The starting design is a nanobody (VHH) directed at a VOC family protein from an Anaerolineae bacterium. Residues are numbered sequentially along each chain, not by an antibody scheme.

Target: MALNMRIHRTNTILYCRNWSDTVAFYQHYFDFTVTYETDWFVEFRLSHDTYLSIANASHTTIESVEGQGITLSWQVADVHEARTQLQQEGLEVSKLQKKWGALLFYLHDPEGHRIELWQPLSA

Starting design: EVQLVESGGGQVETGGSLRLSCQASGSYSDVLFMAWFRQRPGKEREFVATIRRSNGRATYGSSVKGRFTISRDNAKSTVYLQMNSLKPEDTAVYYCYAFLKTSRSWGQGTQVTVSS

Co-folded model of the target and the binder:
């Protein structure tokens, strides 16, 4: 029998050396609702059941890996609009690409984590 | 590169107001956004507010939303923080911050002390 386990809520915790820079970046460009904060930890709500947290690595036993090995893959309503706005704000963003039935582009946060913003291709 | 100098700190009673200024010099046109952080006694620096240089869009930390207002004057290369309804918990060194495409800059800070 498979284990009867259902995940109800997710939180991705990023351990950052550049904590202040990374918090300012997410606050400024994404304006997520803050659901918990201290002077070394900020939790953002991405959607109803999904959260992103930015932890100052100097306060933890977990070191920053400078964004290696992960992509934060986030569906948005309008990838063209998102890309245009972020590019107009001076952020370095990739070209639009079509992959896996989606239109997408990439950017990086100040710690080096890659962010993928995507939407489904229409039929 | 930009250099940032804060001013306008001081002592004020609970419920009072202060206006902080941050004068930028150097490559201000390269700044993507400006922010205020603060460092309360015995704590790390924490986020207060951001403002987009190009269009003035602002965001706020939850503890200051509704009481503080960030603004900028691009002709003067200056960012402001209007602090109203001040509480003793707002006592901190307030730092101006600039986010550029390839660099970050911090001011030296200005002390705000809110007495009860």
């Amino acid at each position: 029998m498979a284990l009867n386990m259902r995940i109800h809520r997710t939180n991705t915790i990023l351990y950052c050396r550049n904590w202040s820079d990374t918090v300012a970046f997410y606050q400024h460009y994404f304006d997520f609702t803050v659901t918990y904060e201290t002077d070394w930890f900020v939790e953002f709500r991405l959607s109803h059941d999904t959260y992103l947290s930015i932890a100052n690595a100097s306060h933890t036993t977990i070191e920053s890996v400078e964004g290696q090995g992960i992509t934060l893959s986030w569906q948005v309503a309008d990838v063209h609009e998102a890309r245009t706005q972020l590019q107009q704000e001076g952020l370095e963003v990739s070209k639009l690409q079509k992959k896996w039935g989606a239109l997408l582009f990439y950017l990086h946060d100040p710690e080096g984590h890659r962010i993928e913003l995507w939407q489904p291709l229409s039929a | 590169e930009v250099q940032l100098v804060e001013s306008g700190g001081g002592q004020v009673e609970t419920g009072g107001s202060l206006r902080l200024s941050c004068q930028a010099s150097g490559s201000y046109s390269d700044v993507l956004f400006m922010a205020w952080f603060r460092q309360r006694p015995g704590k790390e620096r924490e986020f207060v507010a951001t403002i987009r240089r190009s269009n003035g869009r602002a965001t706020y930390g939850s503890s200051v939303k509704g009481r503080f207002t960030i603004s900028r004057d691009n002709a003067k290369s200056t960012v402001y923080l209007q602090m109203n309804s001040l509480k003793p918990e707002d006592t901190a060194v307030y730092y101006c911050y600039a986010f550029l495409k390839t660099s970050r800059s911090w001011g030296q800070g200005t002390q705000v002390t809110v007495s009860s």

All structures and binding changes here are computed from predicted interfaces, not measured.

The binder sits along a target helix. From its CDRs, Phe33 lies against the target's Ala24, His28 and Tyr29, Thr50 hydrogen-bonds to the target's His28, and Tyr97 and Arg104 meet the target's Asp21. Nearby, the binder's Arg52, Leu32 and Phe99 reach the target's Glu89, Gly90 and Pro110, respectively. The framework contributes too: Phe37, Phe47 and Trp106 rest on the helix, while Lys43, Glu44 and Ser62 meet the target around Glu37, Asp39 and His59. Each trial mutates the best design so far, called the baseline.

If the binder is given Thr50→Gln in CDR2, it is predicted to bind the target far worse. The threonine rests against the target's His28 and hydrogen-bonds to it, whereas the variant cannot be placed with confidence. Glutamine can also hydrogen-bond, but may be too long for this spot.

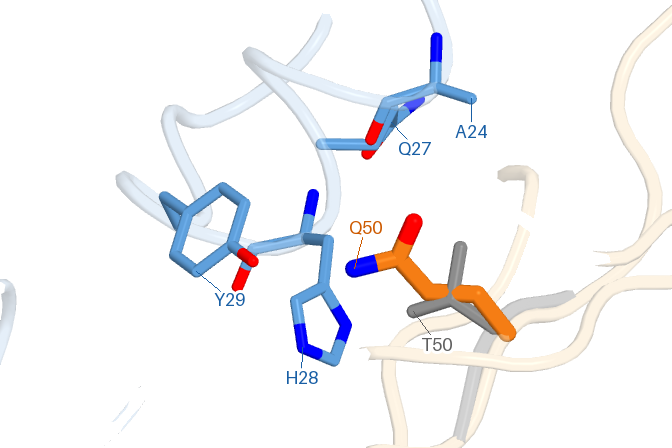
Thr50→Gln, overlaid on the baseline pose near the target's Gln27 and His28, with the old side chain gray, the new one orange and target residues blue. The close-ups each come from a single predicted structure, whose polar contacts are dashed; the description keeps to bonds found in a majority of the models.

Relative to the baseline, Thr59→Ser in CDR2 is predicted to bind worse. The threonine only grazes the target's Gln27, His28 and Asp31, yet removing its methyl group leaves the pose uncertain. Such light contacts do not explain the loss.

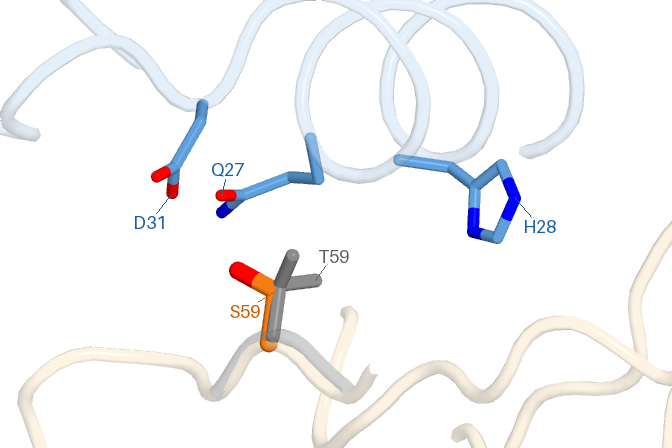
Thr59→Ser beside the target's Gln27, His28 and Asp31.

Carrying Thr50→Tyr and Arg52→Asp, the binder forms a predicted interaction far weaker than the baseline's. Both original CDR2 residues touch the target's His28, and Arg52 forms a salt bridge with the target's Glu89. No reliable pose emerges. Added bulk at 50 or a negative charge near that glutamate could be responsible.

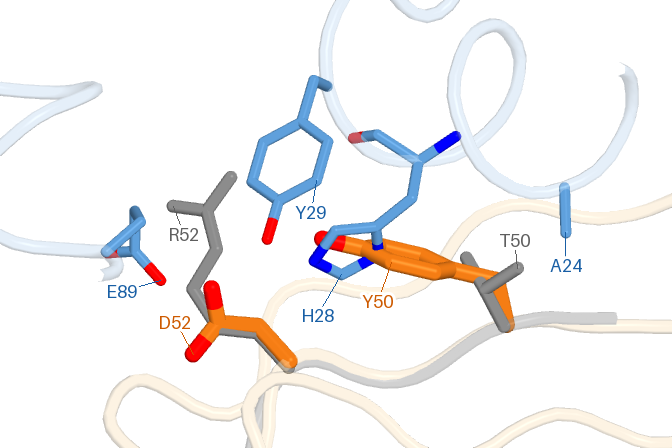
Thr50→Tyr and Arg52→Asp, overlaid on the baseline pose near the target's His28 and Glu89.

Introduced into CDR1, Phe33→Tyr gives a predicted affinity that is severely compromised. The phenylalanine nestles against the target's Ala24, His28 and Tyr29, and adding just a hydroxyl leaves no dependable pose. The ring may fit too closely to accommodate a polar extension.

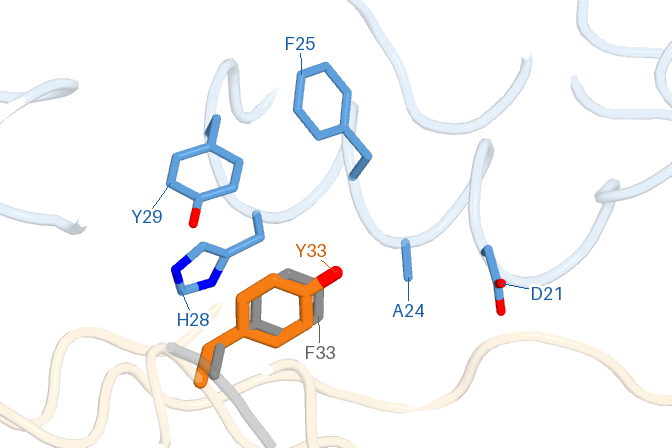
Phe33→Tyr beside the target's Ala24, His28 and Tyr29.

The modelled interaction between the target and the Arg52→Tyr variant suffers greatly. Arginine lies along the target's His28 and pairs with its Glu89, while the tyrosine variant has no well-defined placement. A neutral, rigid ring probably cannot replace a long, flexible, positive side chain here.

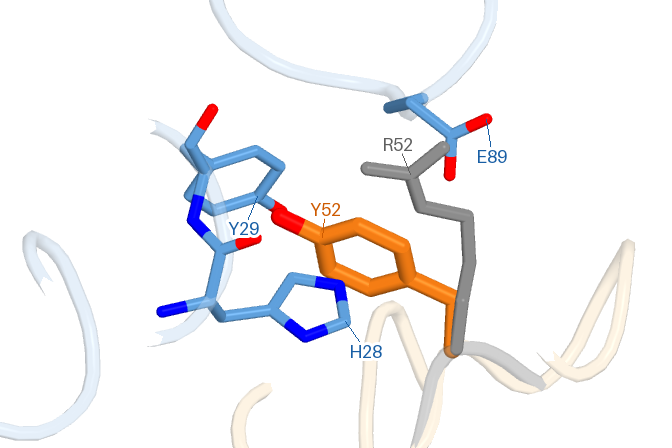
Arg52→Tyr, overlaid on the baseline pose near the target's His28, Tyr29 and Glu89.

If the binder is given Thr59→Arg, it is expected to bind the target better. Where threonine only brushes the surface, arginine lies against the target's Asp31 and forms a salt bridge with it. Elsewhere, the binder's Tyr97 gains contact with the target's Ala24, and the binder's Glu46 is no longer close to the like-charged target Glu37. Reach and positive charge plausibly account for the gain, and Arg59 joins the baseline.

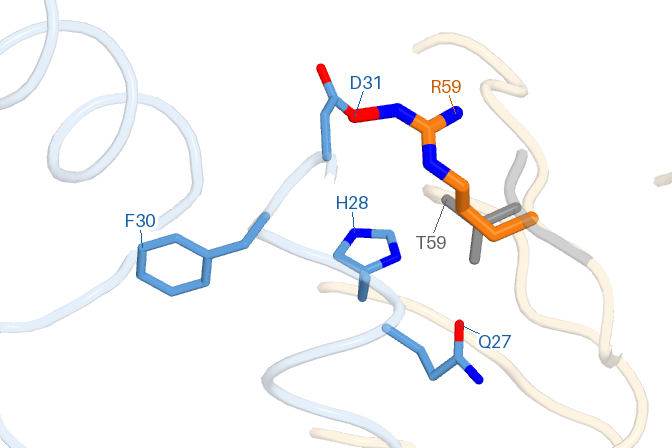
Thr59→Arg beside the target's Gln27, His28 and Asp31.

Relative to this baseline, Leu32→Lys in CDR1 is predicted to bind far worse. Leucine rests on the target's Gly90, and with lysine the complex is not confidently predicted. Glycine exposes a patch of backbone that may suit a nonpolar cover better than a charge, even with the target's Glu89 next door.

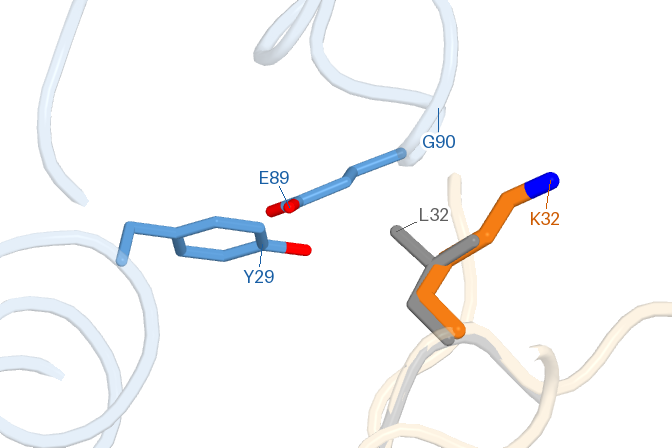
Leu32→Lys beside the target's Tyr29, Glu89 and Gly90.

Carrying Leu32→Ile and Tyr97→His, the binder is expected to interact far more weakly than the baseline does. Leu32 covers the target's Gly90, while Tyr97 in CDR3 hydrogen-bonds to the target's Asp21 and touches its Ala24. The variant gives no trustworthy pose, and this trial cannot divide the loss between the altered branching and the smaller ring.

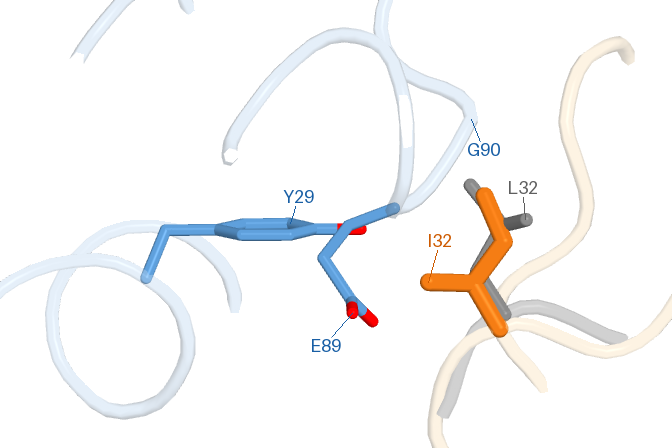
Leu32→Ile, overlaid on the baseline pose near the target's Tyr29, Glu89 and Gly90.

Introduced on its own, Thr50→Tyr sharply lowers the predicted affinity. The threonine's hydrogen bond and close fit to the target's His28 give way to an uncertain pose. Tyrosine is thus damaging even with the binder's Arg52 intact and, like glutamine, may need more room than there is.

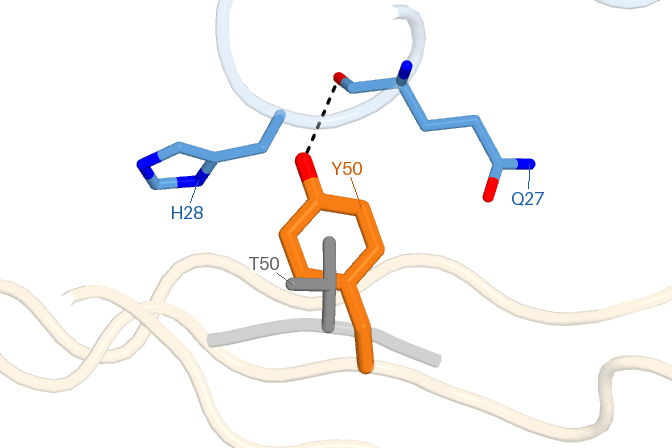
Thr50→Tyr beside the target's Gln27 and His28.

The computed interaction between the target and the variant with Leu32→Tyr and Phe33→Ile suffers badly. These CDR1 neighbors normally cover the target's Gly90 and the patch formed by its Ala24, His28 and Tyr29. Moving the aromatic ring one position earlier yields no credible placement. Shape seems to matter, though neither mutation can be singled out.

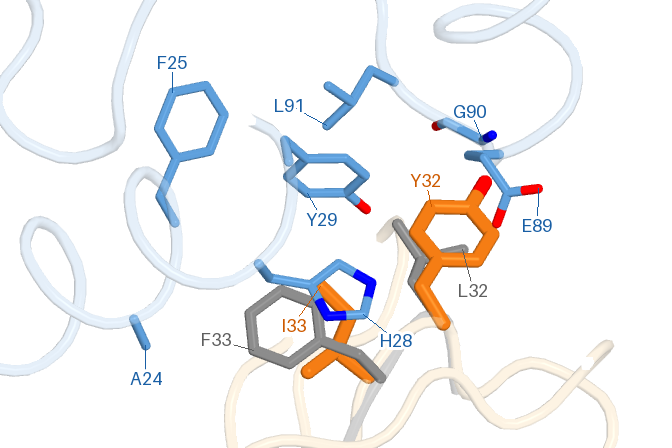
Leu32→Tyr and Phe33→Ile, overlaid on the baseline pose near the target's Ala24, His28, Tyr29 and Gly90.

If the binder is given Phe33→Leu and Phe99→Leu, it is expected to bind far worse. The first ring lies on the target helix, and the second, in CDR3, on the target's Pro110. The variant's position is unresolved. Leucine keeps both sites nonpolar, so the loss of a broad, flat face at one or both may be the cause.

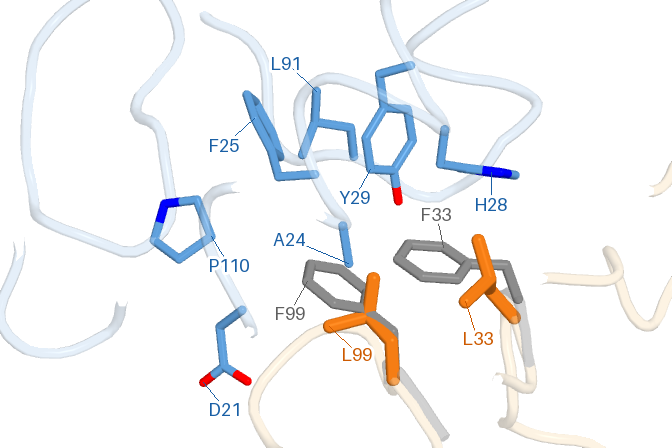
Phe33→Leu and Phe99→Leu with the target's Ala24, His28, Tyr29 and Pro110.

Relative to the baseline, Ser54→Thr with Arg57→Lys in CDR2 is predicted to bind about the same. Ser54 skims the target's Glu89, and threonine makes no lasting contact. Arg57 has a salt bridge to the target's Asp31, whereas lysine only brushes the target's His28. The binder's Arg59 gains a hydrogen bond to the backbone of the target's Phe32, and the binder's Arg52 loses one to the target's His28. The salt bridge from position 57 appears dispensable or compensated. The baseline is unchanged.

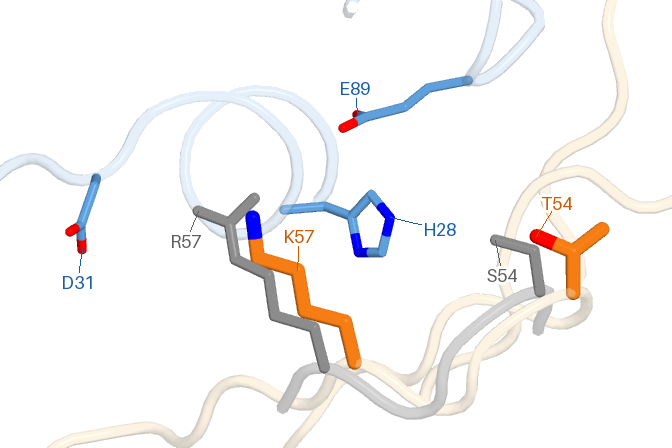
Ser54→Thr and Arg57→Lys with the target's His28, Asp31 and Glu89.

Carrying Tyr97→His alone, the binder forms a modelled interaction far weaker than the baseline's. Tyrosine donates a hydrogen bond to the target's Asp21 and leans on its Ala24, and the variant has no reliable pose. Histidine may be too short to do both. This mutation could by itself account for the earlier loss alongside Leu32→Ile.

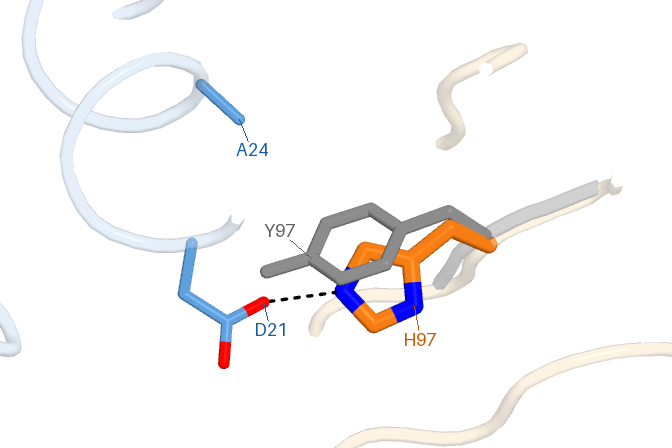
Tyr97→His beside the target's Asp21 and Ala24.

Introduced together, Thr50→His and Arg52→Asn give a much lower predicted affinity. In the baseline, both positions hydrogen-bond to the target's His28, and Arg52 also pairs with the target's Glu89. The variant cannot be positioned with any certainty. Both replacements are polar, which suggests that polarity without the original size or charge is not enough.

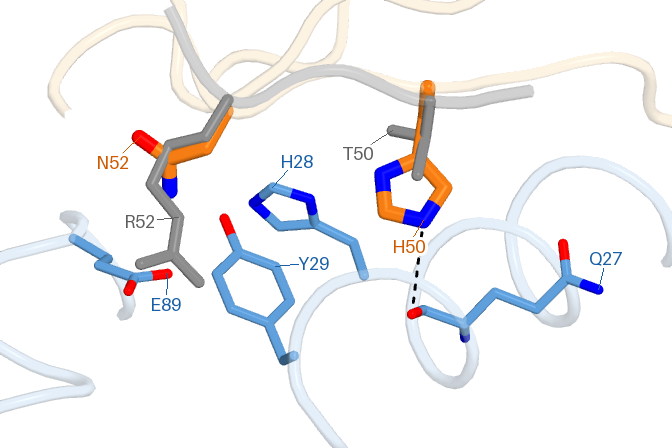
Thr50→His and Arg52→Asn with the target's His28, Tyr29 and Glu89.

The predicted interaction between the target and the variant with Ser54→Gly and Arg57→Leu benefits greatly. Glycine, like serine, only skims the target's Glu89, and leucine trades the salt bridge with the target's Asp31 for a glancing contact. The notable change is in the binder's Arg52. It gives up its salt bridge to the target's Glu89 and its earlier hydrogen bond to His28, bonds instead to the backbone of the target's His28 and Tyr29, and pairs with the target's Asp31.

Glycine may let the loop relax, or removing Arg57 may free that aspartate for Arg52, but the mutations are not tested separately. Both join the baseline.

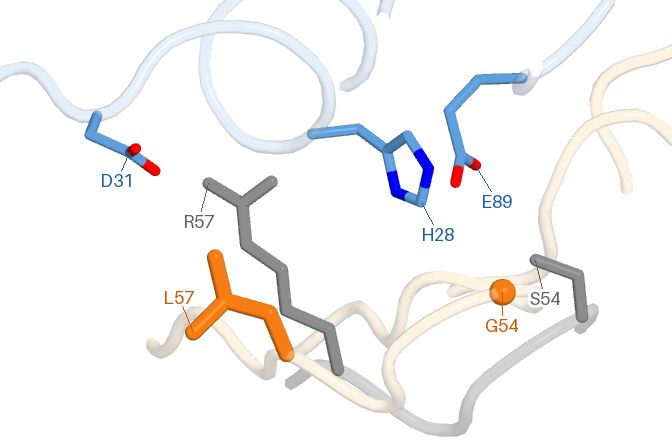
Ser54→Gly and Arg57→Leu with the target's His28, Asp31 and Glu89.

If this binder is given Arg52→Ser and Arg59→Gly, it is predicted to bind far worse. Ser52 hydrogen-bonds to the target's Glu89, as the binder's Asn55 now does, but Arg52's backbone bonds and its salt bridge to the target's Asp31 are gone. Arg59 hydrogen-bonds to the target's Gln27 and the backbone of its Gln27 and Phe32, whereas glycine makes no persistent contact. The binder's Glu46 also returns close to the target's Glu37, and the binder's Ser62 loses a backbone hydrogen bond to that residue. The new bonds apparently cannot make up for the two arginines.

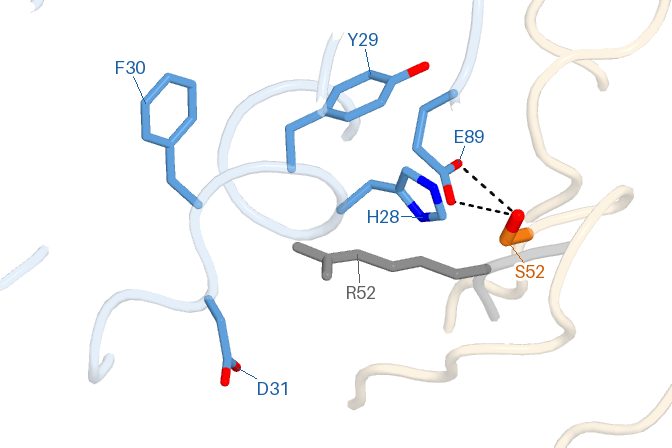
Arg52→Ser beside the target's His28, Tyr29, Asp31 and Glu89.

Relative to the baseline, Phe33→Trp is expected to bind far worse. Phenylalanine's fit against the target's Ala24, His28 and Tyr29 gives way to an unresolved pose. Together with the tyrosine result, this suggests that the site has little tolerance for a larger or more polar ring.

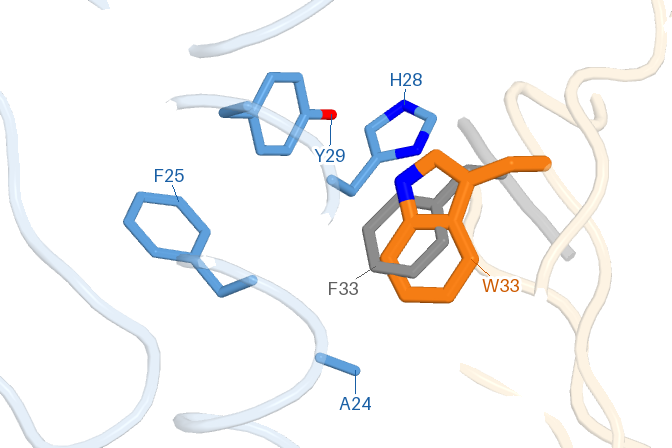
Phe33→Trp beside the target's Ala24, His28 and Tyr29.

Carrying Thr50→His alone, the binder is expected to form a far weaker interaction than the baseline does. Threonine sits against the target's His28 and hydrogen-bonds to it, while histidine leaves no dependable placement. Every replacement tried here is larger than threonine, so crowding is a reasonable inference.

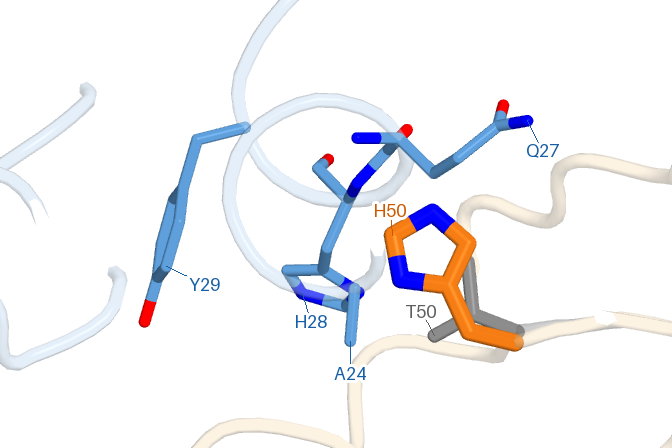
Thr50→His, overlaid on the baseline pose near the target's Gln27 and His28.

The best design overall carries Ser54→Gly, Arg57→Leu and Thr59→Arg, all in CDR2. It is predicted to bind far better than the starting design, with a confidently modelled interface.

Final design: EVQLVESGGGQVETGGSLRLSCQASGSYSDVLFMAWFRQRPGKEREFVATIRRGNGLARYGSSVKGRFTISRDNAKSTVYLQMNSLKPEDTAVYYCYAFLKTSRSWGQGTQVTVSS

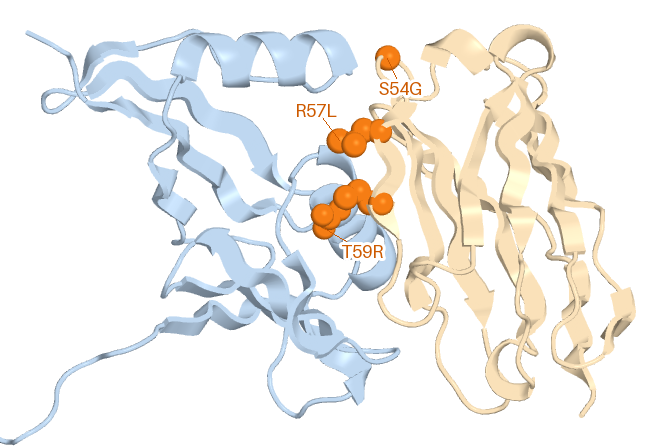
The whole final complex, with the target pale blue, the binder pale orange and the side chains that differ from the start shown as orange spheres.

Against this target, the predictions favor a close fit to the helix bearing Asp21, Ala24 and His28. On the binder, that means phenylalanine at 33, a small hydrogen-bonding threonine at 50, and tyrosine at 97 to reach the target's Asp21. Leucine at 32 covers the target's Gly90, and phenylalanine at 99 covers its Pro110, although position 99 is changed only in a pair. The binder's Arg104 and framework contacts remain in the final design, but their contribution is untested.

At the end of the helix, the predictions favor long, positive hydrogen-bond donors: arginines at binder positions 52 and 59, which engage the target's Asp31 and the nearby backbone. Glycine at 54 and leucine at 57 are favored as a pair, even though they touch little and remove a salt bridge. The binder changes to avoid are extra bulk at 50, a larger or more polar ring at 33, lysine at 32, histidine at 97, serine at 59 and the loss of arginine at 52.